The target is a nucleotidyltransferase family protein from Brevundimonas, and the starting binder is a nanobody.

Target sequence: MAATLTRPLLRDQALTRLRDLESRLRQMGIVSLFLFGSTARDEAGPDSDVDLFGDLDPERHFGFAYFGLSGEIGDLIGQKVDFMSRESLHPMLKDRIIASGVRVF
Starting binder sequence: QVQLQESGGGLVQAGGSLRLSCAASGNIFRISAMGWYRQAPGKEREFVAAINSRGRTNYADSVKGRFTISRDNAKNTVYLQMNSLKPEDTAVYYCASEYEGYWGQGTQVTVSS

Structure prediction before any mutation:
């Protein structure tokens, strides 16, 4: 199924889908979630990922499973997702990304 | 079948540095993430660090700021640069892939006080 090749989500569409999934995402170990980047500005193009950052449960040791979170979230919302923990945001961009983030939960 | 080969371990004084290497060979096209675990005597294996094919990294809290993982995709090799080593870092370090069952033989790191 190639549903992820459809037109990009608007900010409010992305927020709605992600907020509907709060319980599921918390069960996966995501304790806070923010939308940023082109989707948050309603500037997403056809090739844009939905950019997310968040905090992970400090008692959960993700190991390699950390790299699968983008794919799991993407499967749930039907769009390509790029999820990064707050700690992994690029140091030169981190403050700007955090300041511009739109809280999902 | 995938083979993972670690190298670079040894004895080092506290505060010193070592660089570990892990080369992957065999049927490697399905591997997208590689990394390191370590195991001290009498303890369970502990995640250390991993890197995926896109260069994203994940570190255990105990090594953040001291260890750096990197990857050379052309050589199918990952590296672990270990700085500011402590006696607590003494362990056998195992290279691992994202798939269970793919482990190296291990390389001993010993940090003397």
């Amino acid at each position: 199924m190639a549903a992820t090749l459809t037109r990009p989500l608007l900010r409010d569409q992305a927020l709605t889908r992600l907020r509907d999934l709060e319980s599921r995402l918390r069960q996966m170990g995501i304790v806070s979630l923010f939308l940023f980047g082109s989707t948050a500005r309603d500037e997403a193009g056809p090739d844009s990922d939905v950019d997310l950052f968040g905090d992970l449960d400090p008692e959960r040791h993700f190991g390699f499973a950390y790299f699968g979170l983008s794919g799991e979230i993407g499967d749930l919302i039907g769009q390509k997702v790029d999820f990064m923990s707050r700690e992994s945001l690029h140091p030169m961009l981190k403050d700007r990304i955090i300041a511009s983030g739109v809280r999902v939960f | 079948q995938v083979q993972l080969q670690e190298s670079g371990g040894g004895l080092v004084q506290a505060g010193g540095s070592l660089r570990l290497s892990c080369a992957a060979s065999g049927n490697i096209f399905r591997i997208s993430a590689m990394g390191w675990y370590r195991q001290a005597p009498g303890k369970e294996r502990e995640f250390v660090a991993a890197i995926n094919s896109r260069g994203r990294t994940n570190y255990a809290d105990s090594v953040k700021g001291r260890f750096t993982i990197s990857r050379d995709n052309a050589k199918n090799t990952v590296y672990l640069q270990m700085n500011s080593l402590k006696p607590e870092d003494t362990a056998v370090y195992y290279c691992a892939s994202e798939y269970e069952g793919y482990w190296g033989q291990g390389t001993q790191v010993t940090v003397s006080s």

Every structure and every binding effect described here is computed, not measured at the bench. Residues are numbered sequentially along each chain.

Problem: The starting design is the first incumbent. What happens with N52K in the binder's CDR2 and A96T in its CDR3?

Solution: The predicted effect on binding is decline. In the incumbent, N52 lies against the target's F67 and A96 against its F64. The variant has no reliable predicted placement, so its new contacts can't be read. A likely reason is that lysine brings a charge, and threonine extra polarity, to a spot lined with phenylalanine. The incumbent stays.

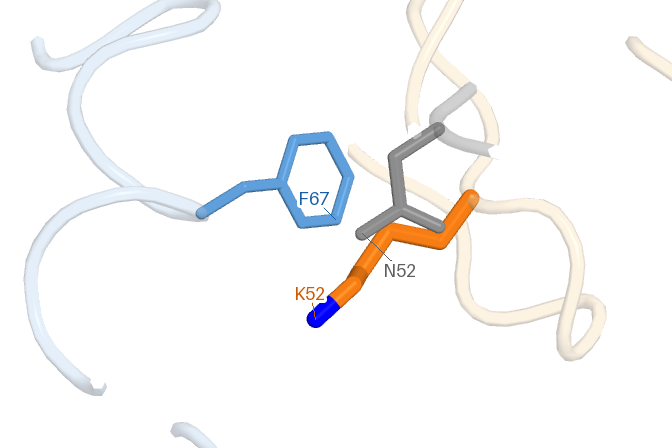
N52K in close-up, with the old binder side chain in gray, the new one in orange and the target's F67 in blue. The close-ups each come from a single predicted structure, whose polar contacts are dashed; the text goes by what most predictions agree on, which may be fewer bonds.

Problem: Does pairing A50N in CDR2 with E98P in CDR3 strengthen binding?

Solution: No, predicted binding stays about the same. A50 touches the target's F64 and F67 in the incumbent, while N50 holds no lasting contact. E98 rests on F64, and P98 moves to A65. The whole binder also sits differently on the target, so this is less a local swap than a second, equally ranked way of docking. The incumbent stays.

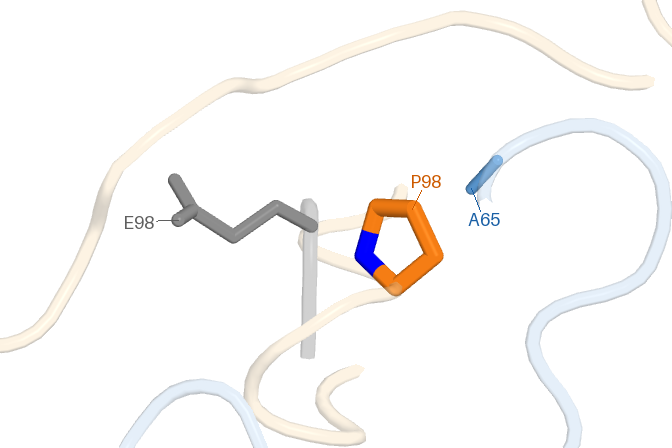
E98P near the target's A65, with the old binder laid onto the new pose.

Problem: Are A33T in CDR1 and I51N in CDR2, taken together, expected to enhance or reduce affinity?

Solution: They are expected to be reducing. A33 nestles against the target's F64 and F67, and I51 only grazes F67. The prediction doesn't settle on a position for the variant. Both changes swap a hydrophobic side chain for a polar one, which probably suits this aromatic surface poorly, though the pair can't be split. The incumbent stays.

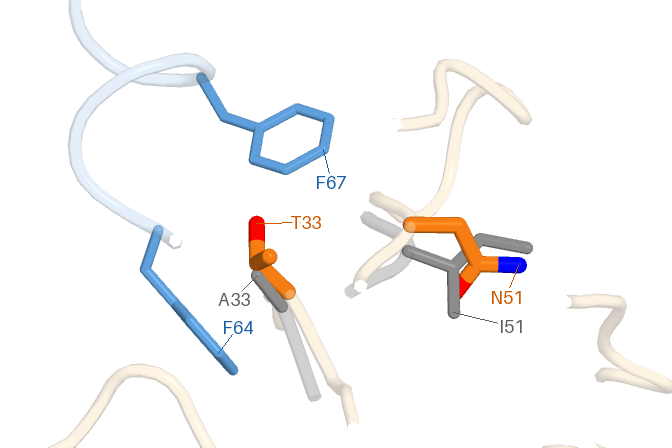
A33T and I51N beside the target's F64 and F67.

Problem: If the binder carried A50M and N58H, both in CDR2, would its binding get stronger?

Solution: No, it is predicted to weaken instead. A50 is a small residue against F64 and F67 of the target. N58 touches Y66, and its side chain hydrogen-bonds to the backbone of G63. No trustworthy pose emerges for the variant. Both new side chains are larger, so crowding is a plausible cause. The incumbent stays.

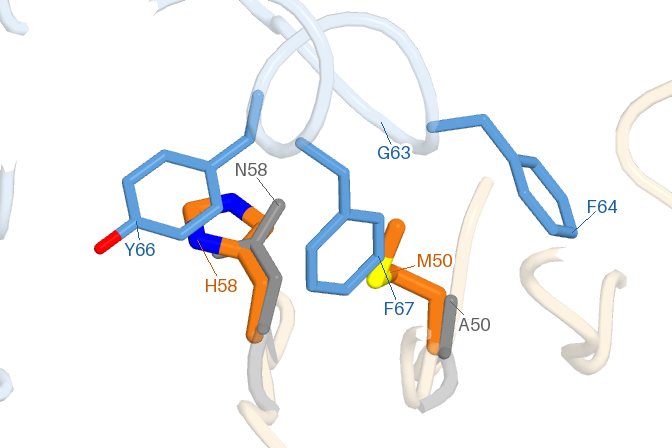
A50M and N58H near the target's G63, F64, Y66 and F67, with the variant laid onto the earlier design's pose.

Problem: What do N52Q and R54Y, two more CDR2 changes, do to binding?

Solution: The predicted effect is decline. N52 touches the target's F67, and R54 comes only lightly near D49 and D82. Where the new side chains go is too uncertain to interpret. R54Y does remove a positive charge that sits near two acidic residues, which may contribute, but N52Q changes alongside it. The incumbent stays.

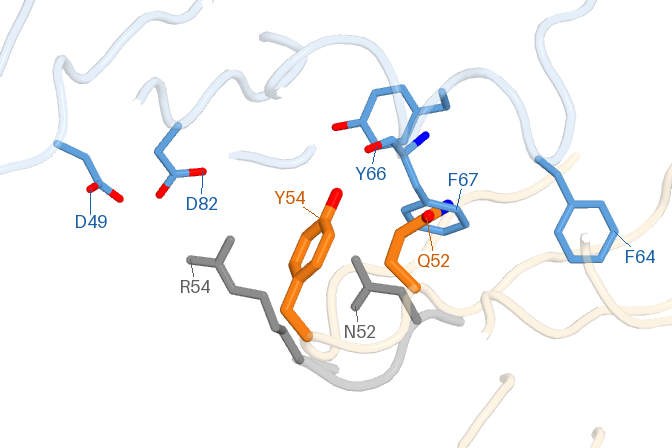
N52Q and R54Y near the target's D49, F64, Y66, F67 and D82, with the variant laid onto the earlier design's pose.

Problem: Does combining T57W in CDR2 with S97T in CDR3 strengthen binding?

Solution: Yes, it is predicted to strengthen binding. T57 only skims the target's Y66 and F67, whereas W57 lies against E87 and S88. Elsewhere, the binder's R54 gains a salt bridge with D49. Residue 97 makes only slight contact with F64 before and after. The larger contact surface of tryptophan probably helps, though the two changes are tested together. This design becomes the incumbent.

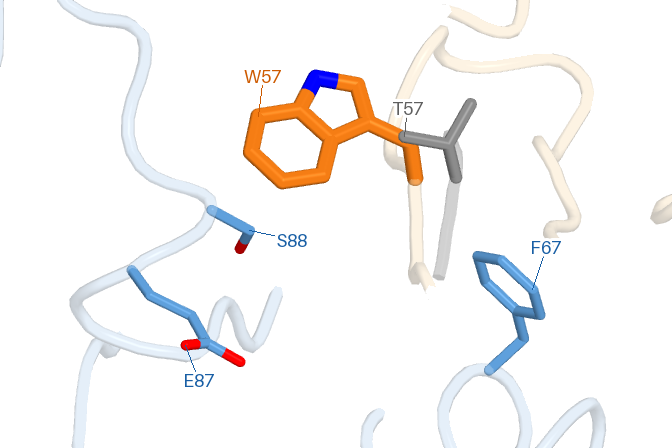
T57W beside the target's F67, E87 and S88.

Problem: Now the incumbent carries W57 and T97. Are A33I in CDR1 and R56K in CDR2 expected to enhance or reduce its affinity?

Solution: They are expected to do neither. I33 keeps the contacts of A33 with the target's F64 and F67. K56 keeps the salt bridge of R56 with D82 and its contact with M84, then adds F67 and hydrogen bonds to S70 and the backbone of F83. Against that, the binder's R54 loses salt bridges with D49 and D82, and A96 loses F64. These gains and losses may roughly cancel. The incumbent stays.

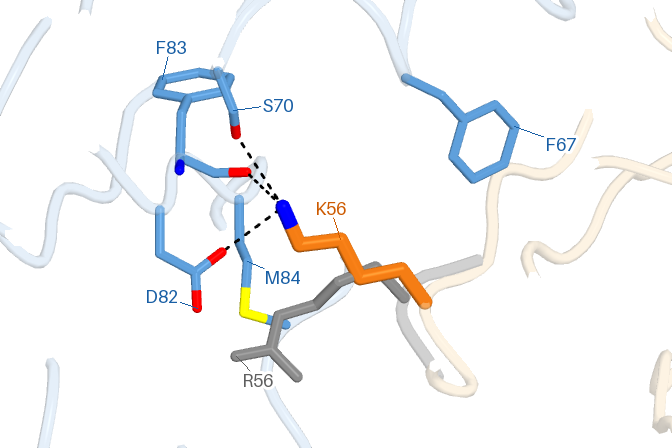
R56K near the target's F67, S70, D82, F83 and M84.

Problem: If the binder carried M34S in CDR1 and E98I in CDR3, would its binding get stronger?

Solution: No, it is predicted to weaken by a wide margin. M34 scarcely meets the target's F64, while E98 lies against it. The variant's pose is too doubtful to show what replaces them. Isoleucine looks compatible with a phenylalanine, so the contacts alone don't explain the size of the drop. The incumbent stays.

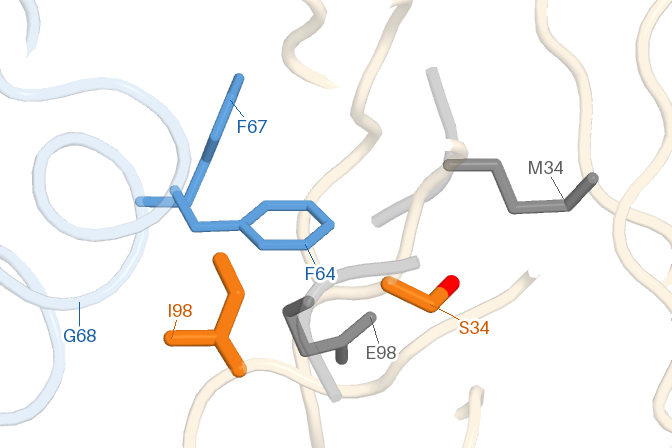
M34S and E98I near the target's F64, F67 and G68.

Problem: What is the effect of G35P in CDR1 together with N52I in CDR2?

Solution: A predicted decline, and a large one. G35 has only a marginal contact with the target's F64, and N52 touches F67. No dependable placement is found for either replacement. Proline restricts the backbone far more than glycine does, so a disturbed binder loop is one possible cause, but N52I may share the blame. The incumbent stays.

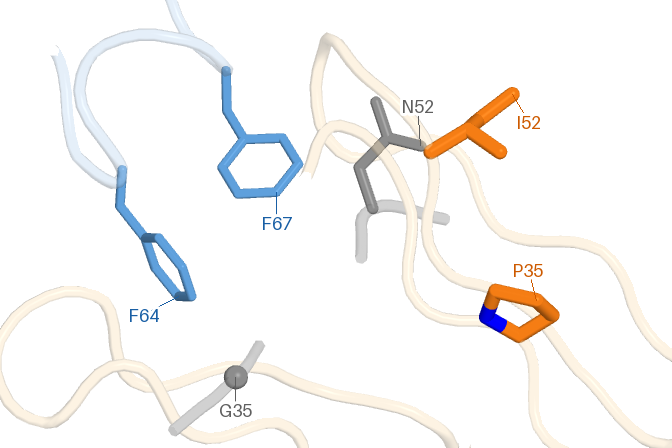
G35P and N52I beside the target's F64 and F67.

Problem: Does A50S with R56K, both in CDR2, strengthen binding?

Solution: No, predicted binding gets much weaker. A50 sits against the target's F64 and F67, and R56 pairs with D82 while touching M84. The variant's contacts can't be trusted. K56 ranks level with the incumbent when paired with A33I, so it isn't always harmful. The polar hydroxyl of S50 may fit poorly beside two phenylalanines, but neither change is tested alone. The incumbent stays.

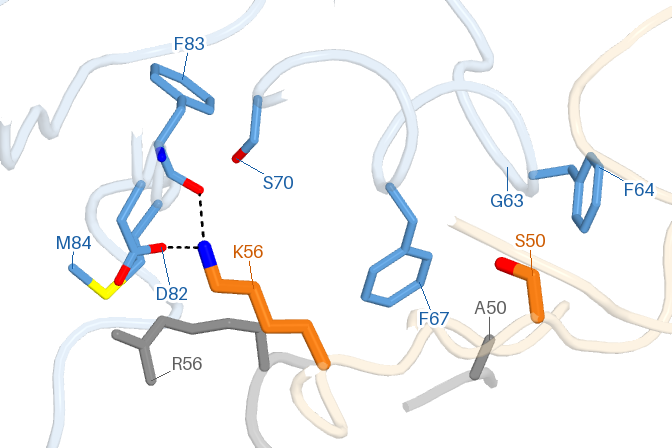
A50S and R56K near the target's G63, F64, F67, S70, D82, F83 and M84.

Problem: Are A50I and W57F, again both in CDR2, expected to enhance or reduce affinity?

Solution: They are expected to be strongly reducing. A50 touches the target's F64 and F67, and W57 covers E87 and S88. The variant gives no clear pose. Isoleucine is bulkier than alanine and phenylalanine smaller than tryptophan, so a poorer fit at either position could be involved. The incumbent stays.

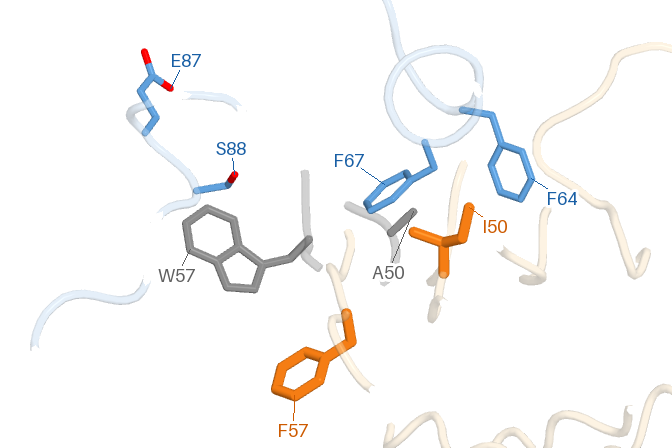
A50I and W57F near the target's F64, F67, E87 and S88.

Problem: If the binder carried R56D and N58I in CDR2, would its binding get stronger?

Solution: Yes, it is predicted to get stronger. The price is the salt bridge of R56 with the target's D82, that of R54 with D49, and the hydrogen bond from N58 to the backbone of G63. In return, D56 hydrogen-bonds with Y66 and S88 and touches Y66, F67 and M84. I58 rests on Y66 and F67, and the backbone of W57 hydrogen-bonds to S88. Isoleucine's hydrophobic side chain plausibly suits those aromatic rings, though the gain belongs to the pair. This design becomes the incumbent.

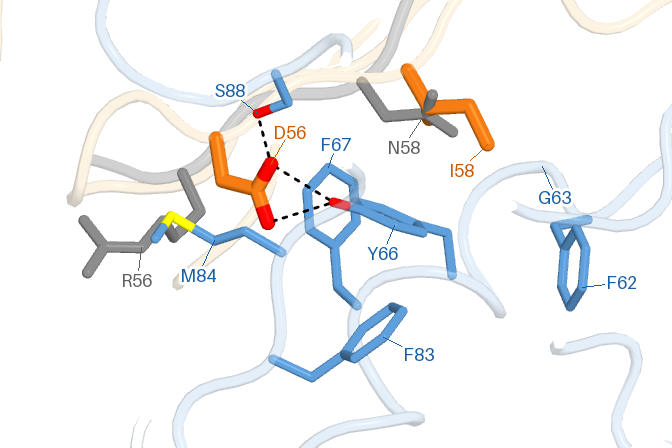
R56D and N58I near the target's F62, G63, Y66, F67, F83, M84 and S88.

Problem: With D56 and I58 now in the incumbent, what do A50I in CDR2 and E98K in CDR3 do?

Solution: A predicted decline, again a large one. A50 lies on the target's F64 and F67, while E98 now makes only faint contact with F64. The variant's position remains unclear. Added bulk at 50 is a reasonable suspect, since A50I also appears in another variant that ranks far lower, but both times it has a partner. The incumbent stays.

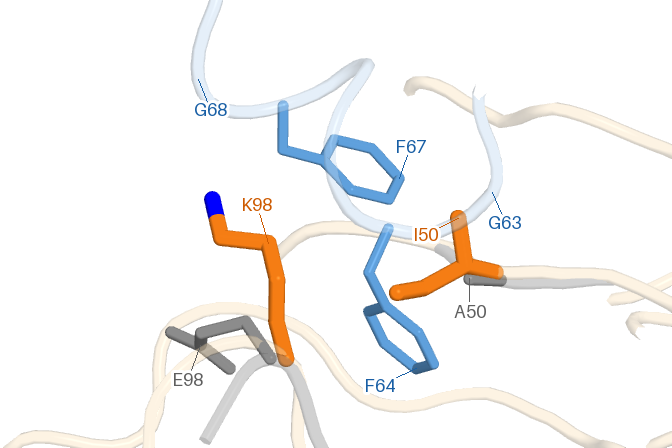
A50I and E98K near the target's G63, F64, F67 and G68, with the variant laid onto the earlier design's pose.

Problem: Does D56N in CDR2, paired with E98D in CDR3, strengthen binding?

Solution: Yes, it is predicted to strengthen binding. N56 keeps the hydrogen bonds of D56 with the target's Y66 and S88, and its side chain adds one to the backbone of F83. It still touches Y66 and M84 but gives up F67. D98 lies against F64, which E98 hardly reaches. Asparagine also removes a negative charge near the target's acidic D82 and E87, a likely benefit, though E98D may contribute too. This design becomes the incumbent.

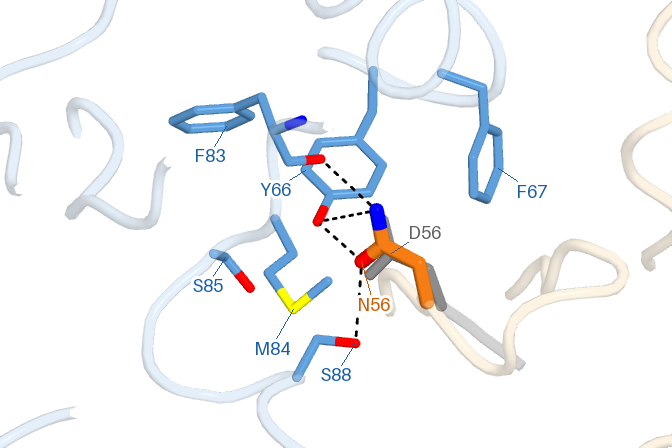
D56N near the target's Y66, F67, F83, M84, S85 and S88.

Problem: Are W57T in CDR2 and T97S in CDR3, which restore the starting residues at both positions, expected to enhance or reduce affinity?

Solution: They are expected to be strongly reducing. W57 covers the target's E87 and S88, and its backbone hydrogen-bonds to S88. T57 only brushes Y66, S85 and S88. Residue 97 stays on the fringe of F64 either way. The contacts therefore point to the lost tryptophan surface, although the changes aren't separated. The incumbent stays.

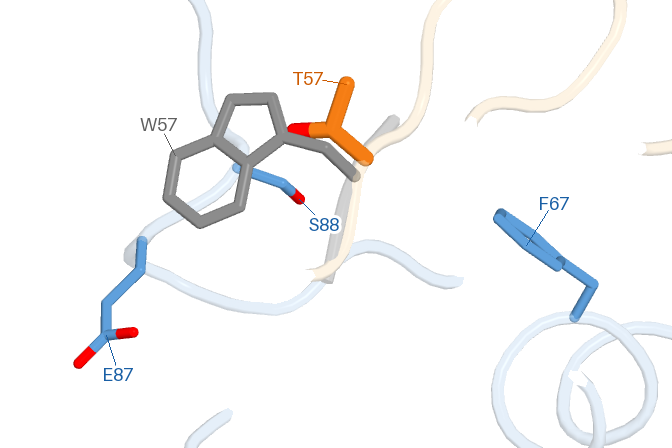
W57T beside the target's F67, E87 and S88.

Problem: If the binder carried I58R in CDR2 and T97I in CDR3, would its binding get stronger?

Solution: No, it is predicted to weaken greatly. R58 keeps the contacts of I58 with the target's Y66 and F67 and even gains a salt bridge with E87. Residue 97 still only grazes F64. These contacts don't explain the loss. One possibility is that drawing arginine's charge out of water costs more than the new pairing returns. The incumbent stays.

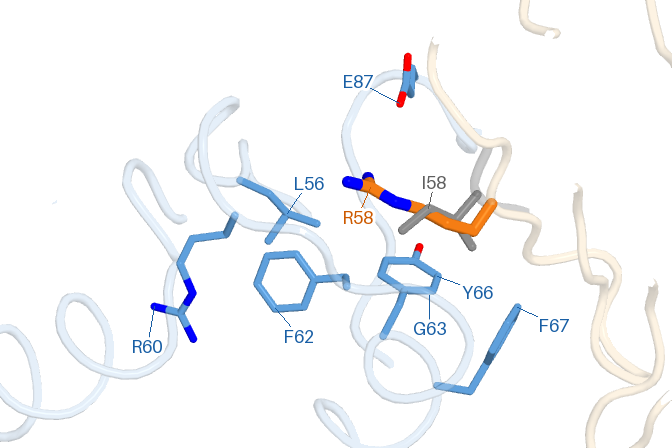
I58R near the target's L56, R60, F62, G63, Y66, F67 and E87.

The best design overall is therefore the one that arrives with D56N and E98D. It differs from the starting binder by R56N, T57W, N58I, S97T and E98D, and it is predicted to bind far better.

Final binder sequence: QVQLQESGGGLVQAGGSLRLSCAASGNIFRISAMGWYRQAPGKEREFVAAINSRGNWIYADSVKGRFTISRDNAKNTVYLQMNSLKPEDTAVYYCATDYEGYWGQGTQVTVSS

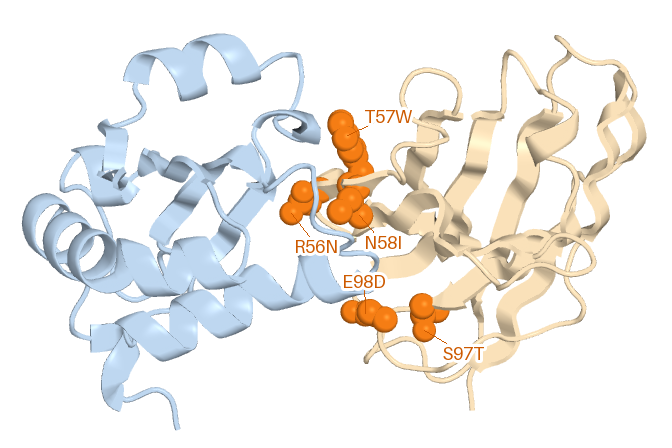
The whole final complex, with the target in pale blue, the binder in pale orange and the side chains that differ from the start as orange spheres.

What the predictions favor on this target is a binder that covers its aromatic patch, F64, Y66 and F67, with compact or hydrophobic side chains, and meets the polar edge around S88 with hydrogen bonds. Position 50 favors small alanine: methionine, isoleucine and serine all appear in lower-ranked pairs, and asparagine only holds level in a different pose. Position 33 accepts alanine or isoleucine, while threonine appears in a weaker pair. N52 is best left alone, as lysine, glutamine and isoleucine all come with losses.

Position 58 favors isoleucine over the histidine and arginine tried there. Position 57 favors tryptophan, with threonine and phenylalanine both in much weaker pairs. Position 56 favors a short side chain that can hydrogen-bond, with neutral asparagine looking preferable to aspartate. At 98, aspartate against F64 is the favored choice. Keeping R54, which pairs with the target's D82 in the final design, and K64, which pairs with E87, also looks sensible.

The things to avoid are bulk at 50, loss of the tryptophan at 57, and the assumption that an added salt bridge always pays. Because every change is tested with a partner, these are leanings for single positions, not proofs.